Mutating a nanobody against an NTF2 domain-containing protein

The surface covered by this nanobody lay mainly along the N-terminal helix of its target, a eukaryotic NTF2 domain-containing protein. That helix offered hydrophobic side chains flanked by charged and polar ones, with a beta strand nearby. All structures and binding outcomes described here were computed, and none was measured.

Target sequence: MEEQVEMVGRAFVDHYYHLFDNDRAALSSLYQPTSILTFEGQKIVGVDDISSKLHQLPFDQSKHLISTIDSQPSSSSGGIMVFVSGSLQLPGEEHQLRFSQMFHLIPTPQGSFFVQNDIFRFNYG

Starting nanobody: QVQLVESGGGLVQAGGSLRLSCAASGRIDSSDSMGWFRQAPGKEREFVAVVLGASGSTDYAHSVKGRFTISRDNAKNTVYLQMNSLKPEDTAVYYCAVVLFSRREGAPLYWGQGTQVTVSS

The two are predicted to dock like this:
Amino acid sequence: MEEQVEMVGRAFVDHYYHLFDNDRAALSSLYQPTSILTFEGQKIVGVDDISSKLHQLPFDQSKHLISTIDSQPSSSSGGIMVFVSGSLQLPGEEHQLRFSQMFHLIPTPQGSFFVQNDIFRFNYG
Amino acid sequence: QVQLVESGGGLVQAGGSLRLSCAASGRIDSSDSMGWFRQAPGKEREFVAVVLGASGSTDYAHSVKGRFTISRDNAKNTVYLQMNSLKPEDTAVYYCAVVLFSRREGAPLYWGQGTQVTVSS
């Protein structure tokens, strides 16, 4: 039950931010037409609009430094809630931006996962 | 298809050390994550340690932090668990696992058959 959720959550976070920091265009493959991204309160629905939003972010050559990862099963259907806290480091910036991000992962028929819900917030302090 | 074979288990006295190995065969990307779980008699399987494929970062269950070290040899497709300062509470079947987040068919998590570790007082 919960034993695989911990490892899957950590592996997902590793995969997601690796793509974000190194191949941002590939992130579109993680979303589906029903997916919702809320970025700093802006709600965006669907693969094309989410991909466009992520591409527009001024995070070129960014590095996400992950501090904590918490994972929970979300239902009997195999869904996983993943909560991330960390820092975003940008080129030429010595100051890091703290952030939190929540993912709700839903199993696909092929045995992988897609991001149904995605909520991102900078943590101002 | 991924097959995982654990080895290195056995009987050891409390305070002793063991090194577990898990050899993986099949298609594993260097960006895939590998780890260890354990299951004590009458308990649920629990997370022990992970080495993340893309970042190379490691993480541990609180109960083993400071005593266990996970490491990975990508040339051999092998993950290791160095277990030091063993306690009777570490007695369990230890399972290797790999998580495939690439777009592969099937479940994203594969398990080995397990290796028994018994720590006597």

Numbering is sequential along each chain and follows no antibody scheme. At the start, the binder's Phe37, Val50, Ala97 and Val99 surrounded target Met7. Its CDR2 loop engaged target Arg10 and Asp14, while Phe101 in CDR3 rested on target Ala11, Phe12 and His15. Each mutant of the binder was made from, and compared with, the best design so far, called the incumbent.

Ser33Asp/Phe101Tyr/Gly106Pro ranked far lower than the starting design and was dropped. Binder Ser33 in CDR1 had only grazed the helix, and Gly106 had brushed target Ser112, leaving Phe101 as the only substantial contact of the three. The mutant could not be placed reliably on the target, so there were no new contacts to explain the loss.

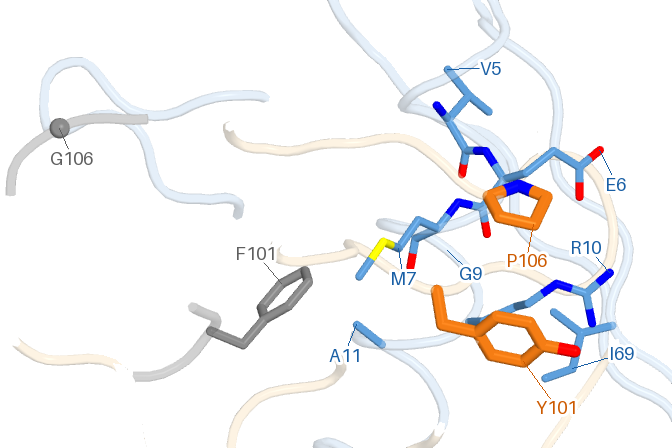
Phe101Tyr and Gly106Pro are overlaid on the earlier pose near target Met7, Arg10 and Ala11, with old side chains gray, new ones orange and target residues blue. Each close-up shows one of several predicted models, with close polar atoms joined by dashes; a bond that most other predictions lack is treated as absent in the text.

Ala54Val, in CDR2, ranked about level with the incumbent and was not kept. Like alanine, valine hydrogen-bonded through its backbone to target Asp14 and lay against target His18. Its extra carbons also touched Asp14, apparently to little effect.

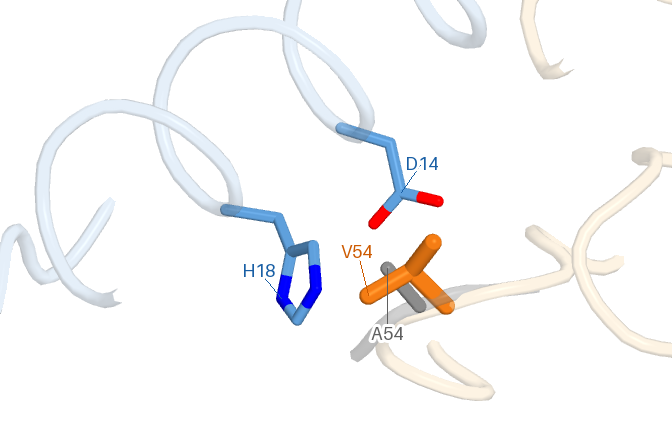
Ala54Val is shown beside target Asp14 and His18.

Ala54Gln/Phe101Ala/Ala107Leu was expected to hurt badly, and the incumbent stayed. Binder Ala54 had contacted target Asp14 and His18, while Ala107 had scarcely reached target Gly111. No dependable pose emerged for the mutant. Removing the Phe101 ring from the helix was a plausible cause, though the three mutations could not be separated.

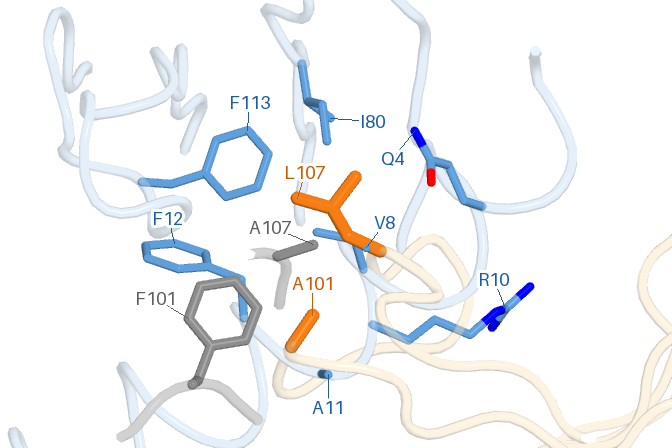
Phe101Ala and Ala107Leu are laid onto the earlier pose near target Ala11, Phe12 and Phe113.

Ala107Ile ranked higher and became the incumbent. Where alanine had hardly met the target, this CDR3 isoleucine nestled against target Phe12, Leu30 and Phe113. Its backbone also hydrogen-bonded to target Ser112 and to the backbone of Phe113. The larger, branched side chain probably anchored the loop in a hydrophobic patch and helped align it with the strand. Elsewhere, binder Ser33 gained contact with target Ala11, and binder Phe47 with target Glu6.

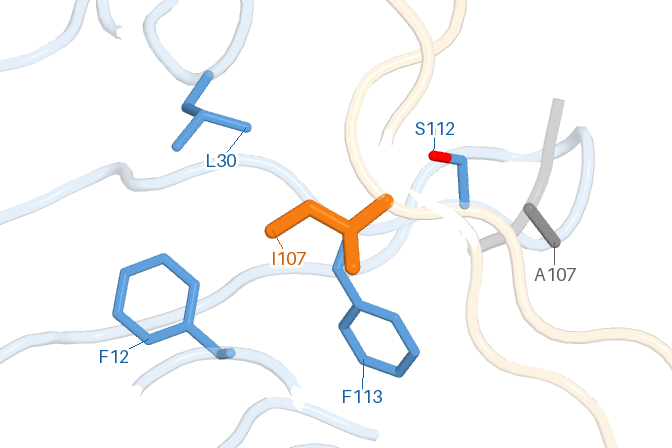
Ala107Ile is shown with target Phe12, Leu30, Ser112 and Phe113, the old binder laid onto the new pose.

Leu52Arg/Phe101Ile ranked far below this new incumbent. Binder Leu52 had lain across target Arg10, Ala11 and Asp14, and Phe101 against target Ala11, Phe12, His15 and Leu30. The mutant's placement was too uncertain to interpret, but a positive charge beside Arg10 and the loss of a flat ring were both possible liabilities.

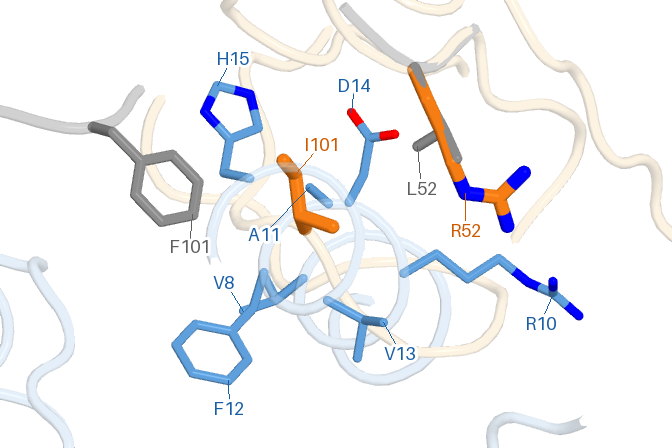
Leu52Arg/Phe101Ile is overlaid on the earlier pose near target Arg10, Phe12, Asp14 and His15.

Leu52Gln/Ser55Tyr was also expected to hurt greatly and was discarded. Binder Ser55 had hydrogen-bonded to target Asp14 through both backbone and side chain, with Leu52 packed alongside. A bulky tyrosine and a more polar neighbor may have disturbed that arrangement, although no trustworthy pose was available to show it.

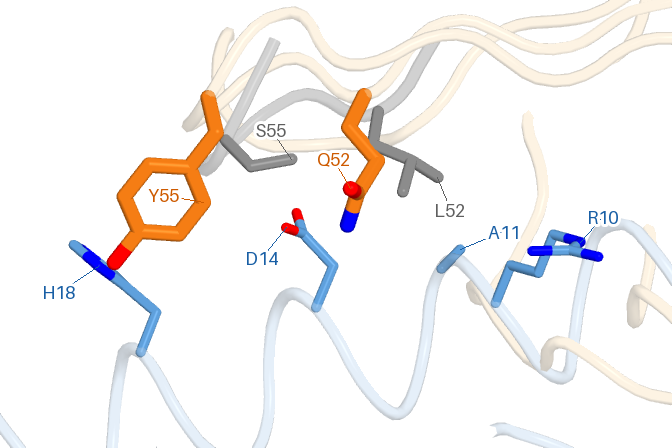
Leu52Gln/Ser55Tyr is laid onto the earlier pose beside target Arg10, Ala11, Asp14 and His18.

Ala54His/Leu100Val/Pro108Thr ranked far higher, and all three mutations were carried forward. Binder His54 kept the backbone bond to target Asp14, spread across target Asp14, His15 and His18, and added a hydrogen bond to His15. Histidine can both pack and hydrogen-bond, which may have suited this polar stretch. In CDR3, Thr108 hydrogen-bonded to target Ser112, where proline had simply rested, while Ile107 lost its bond to that serine. Neither residue at binder position 100 touched the target consistently. The new polar contacts offered a likely explanation, but no mutation could be credited alone.

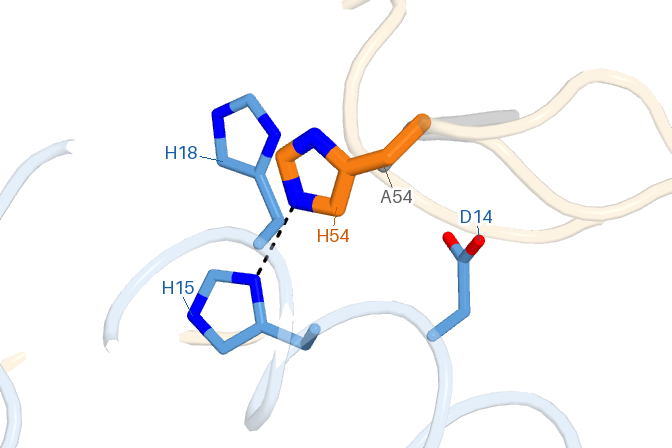
Ala54His is shown against target Asp14, His15 and His18.

With Ser33Gly/Leu52Trp/Ser55Ile, the design ranked far lower. Glycine gave up the contact with target Ala11, and tryptophan lay on target Met7, Arg10 and Ala11, whereas leucine had met Arg10 and Asp14. Isoleucine lost both of serine's hydrogen bonds to Asp14. Binder His54 also parted from target His15, and binder Asp32 came close to the similarly charged Asp14. Together, these changes suggested a disrupted polar network.

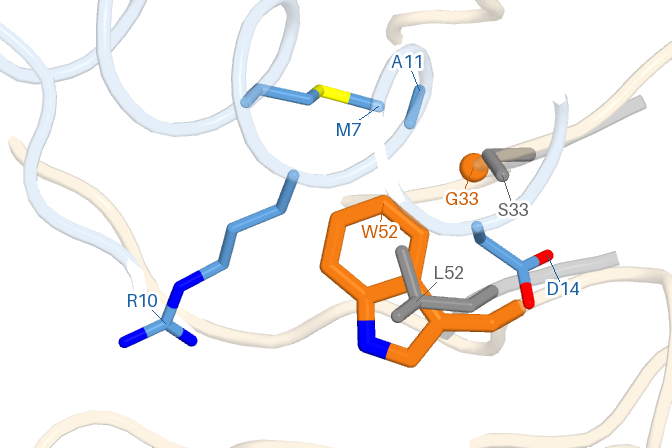
Leu52Trp and Ser33Gly are shown with target Met7, Arg10, Ala11 and Asp14.

Ser55Thr left the ranking essentially unchanged, so serine stayed. Threonine also carries a hydroxyl and preserved both hydrogen bonds to target Asp14, which probably explained the tolerance. A new salt bridge between binder Arg45 and target Glu3 brought no evident benefit.

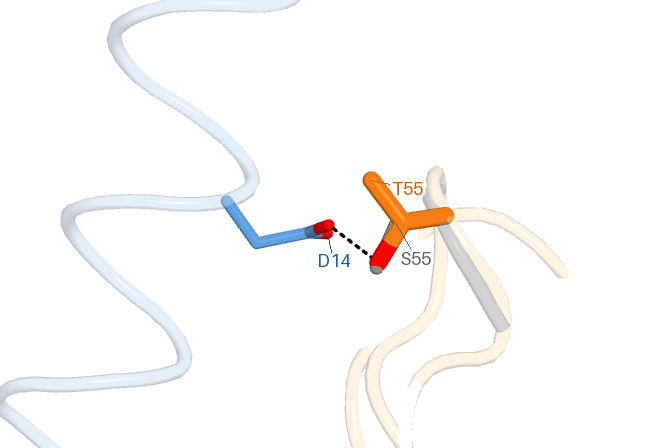
Ser55Thr is shown next to target Asp14.

Glu105Leu/Gly106Pro was expected to help, and this mutant took over as incumbent. Glutamate had made a backbone hydrogen bond to target Ser112, whereas leucine leaned on target Gln110 and Ser112. Glycine had skimmed target Phe113, and proline lightly touched a wider area that included target Ser29, Leu30 and Phe114. Binder Ile107 regained its bond to Ser112 and reached the target's own Leu105, although binder Arg103 left Ser29. Proline restricts backbone motion and may have steadied the loop, but its effect was not isolated from leucine's.

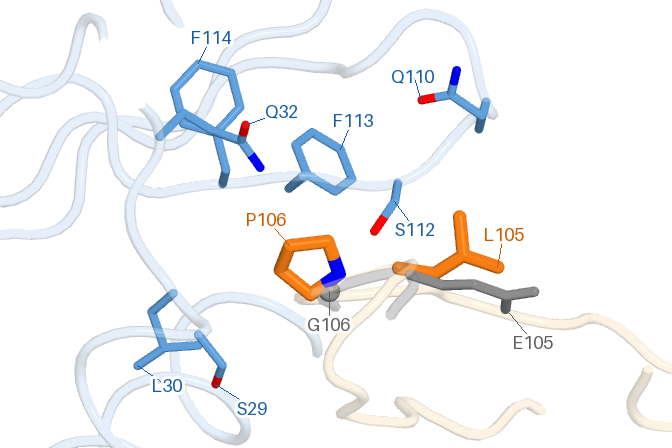
Glu105Leu/Gly106Pro is shown near target Ser29, Leu30, Gln110, Ser112 and Phe113.

Ser33Phe/His54Tyr ranked far lower and was set aside. Tyrosine reproduced histidine's contacts, including the hydrogen bond to target His15. Phenylalanine extended beyond serine's contact with target Ala11 to Met7 and Arg10, while binder Leu52 lost Arg10 and the framework's Phe37 and Phe47 lost target Gln4 and Glu6, respectively. Crowding at binder position 33 was one possible reading.

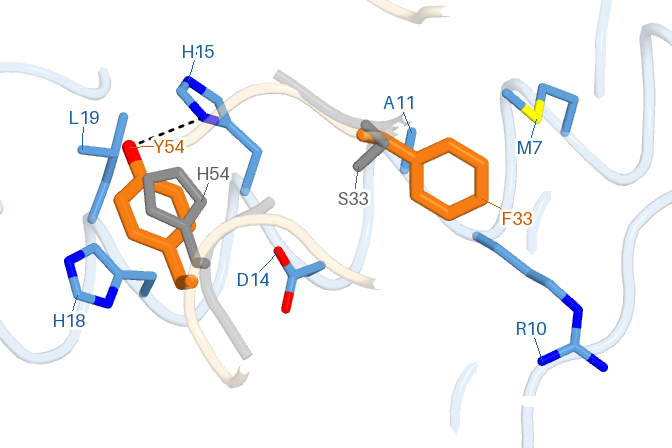
Ser33Phe/His54Tyr is shown along target Met7, Arg10, Ala11, Asp14, His15 and His18.

Phe101Tyr alone was expected to hurt severely. The ring stayed on target Ala11 and His15 but lost Phe12. Binder Ser33 also came away from Ala11, and binder Leu105 from target Gln110 and Ser112. Since tyrosine differs only by a hydroxyl, the site seemed to have little room for an added polar group.

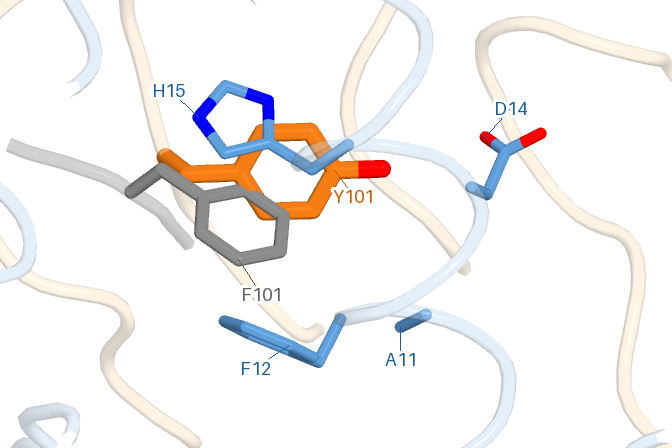
Phe101Tyr is shown with target Ala11, Phe12, Asp14 and His15.

Leu52Tyr/Phe101Tyr likewise ranked far below the incumbent. Binder Tyr52 kept leucine's contacts and added target Ala11. Tyr101 found a hydrogen bond to the backbone of Ala11 but again missed target Phe12, and binder Val99 lost target Val8. The new bond apparently could not make up for the lost packing.

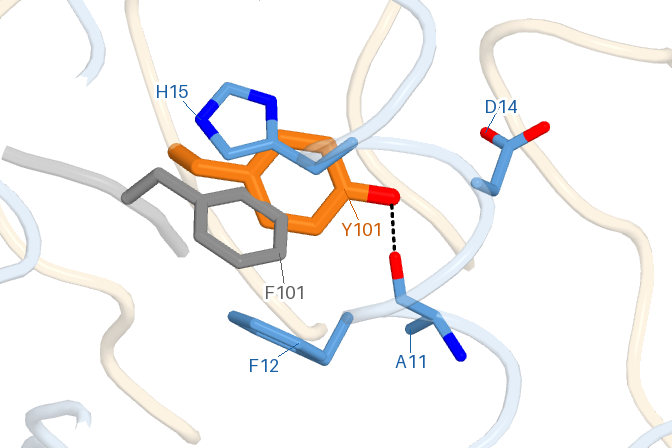
Phe101Tyr in the double mutant is shown beside target Ala11, Phe12, Asp14 and His15.

Ile107Trp/Leu109Phe was expected to hurt considerably and was rejected. Tryptophan touched target Val8, Leu105 and Phe113, but gave up isoleucine's contacts with target Phe12 and Leu30 and both backbone bonds to the strand. Binder Phe109 retained target Gln4 and Val8 and added Met7. Tryptophan was perhaps too large to let the loop lie against the strand, though the second mutation may have contributed.

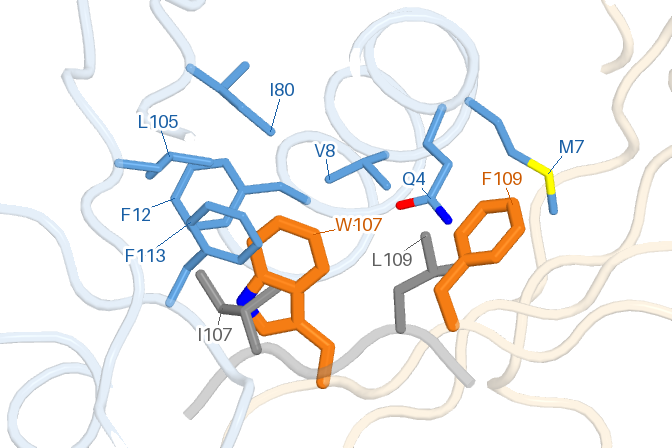
Ile107Trp/Leu109Phe is shown among target Gln4, Met7, Val8, Phe12, Leu105 and Phe113.

Leu52Thr/Thr108Asp ranked far lower, leaving the incumbent in place. The local contacts did not explain this: binder Thr52 still met target Arg10 and Asp14 and added a hydrogen bond to the latter, while Asp108 kept the bond to target Ser112. The cost may have arisen nearby, where binder Leu105 lost target Gln110 and Ser112, and Ile107 lost target Leu30.

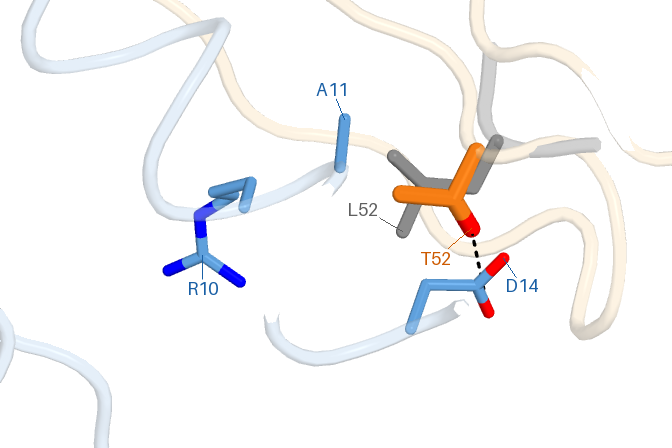
Leu52Thr is shown with target Arg10, Ala11 and Asp14.

The best design overall carried Ala54His/Leu100Val/Glu105Leu/Gly106Pro/Ala107Ile/Pro108Thr. It ranked far higher than the starting nanobody, and its interface was predicted with confidence.

Final nanobody: QVQLVESGGGLVQAGGSLRLSCAASGRIDSSDSMGWFRQAPGKEREFVAVVLGHSGSTDYAHSVKGRFTISRDNAKNTVYLQMNSLKPEDTAVYYCAVVVFSRRLPITLYWGQGTQVTVSS

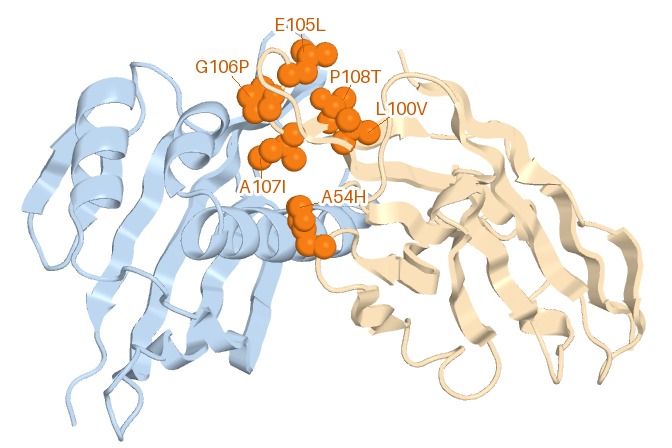
The final complex is shown with the target pale blue, the binder pale orange and the side chains that differ from the start as orange spheres.

The predictions favored a binder that covered the target's helix and also held the neighboring strand. The clearest preferences were phenylalanine at binder position 101 and a medium-sized, branched hydrophobic residue, isoleucine, at 107, both reaching target Phe12. Around target Asp14 and His15, they favored a small hydroxyl side chain at 55 and a histidine at 54. The support for His54, as for binder Leu105, Pro106 and Thr108 near the strand, came only from combined mutations. The best design also retained the hydrophobic cluster around target Met7 and the salt bridge from binder Asp59 to target Arg10.

The predictions disfavored tyrosine at binder position 101. With less certainty, because these mutations never came alone, they also argued against replacing Leu52 or Ser33, placing a bulky residue at 55, enlarging 107 to tryptophan or putting aspartate at 108.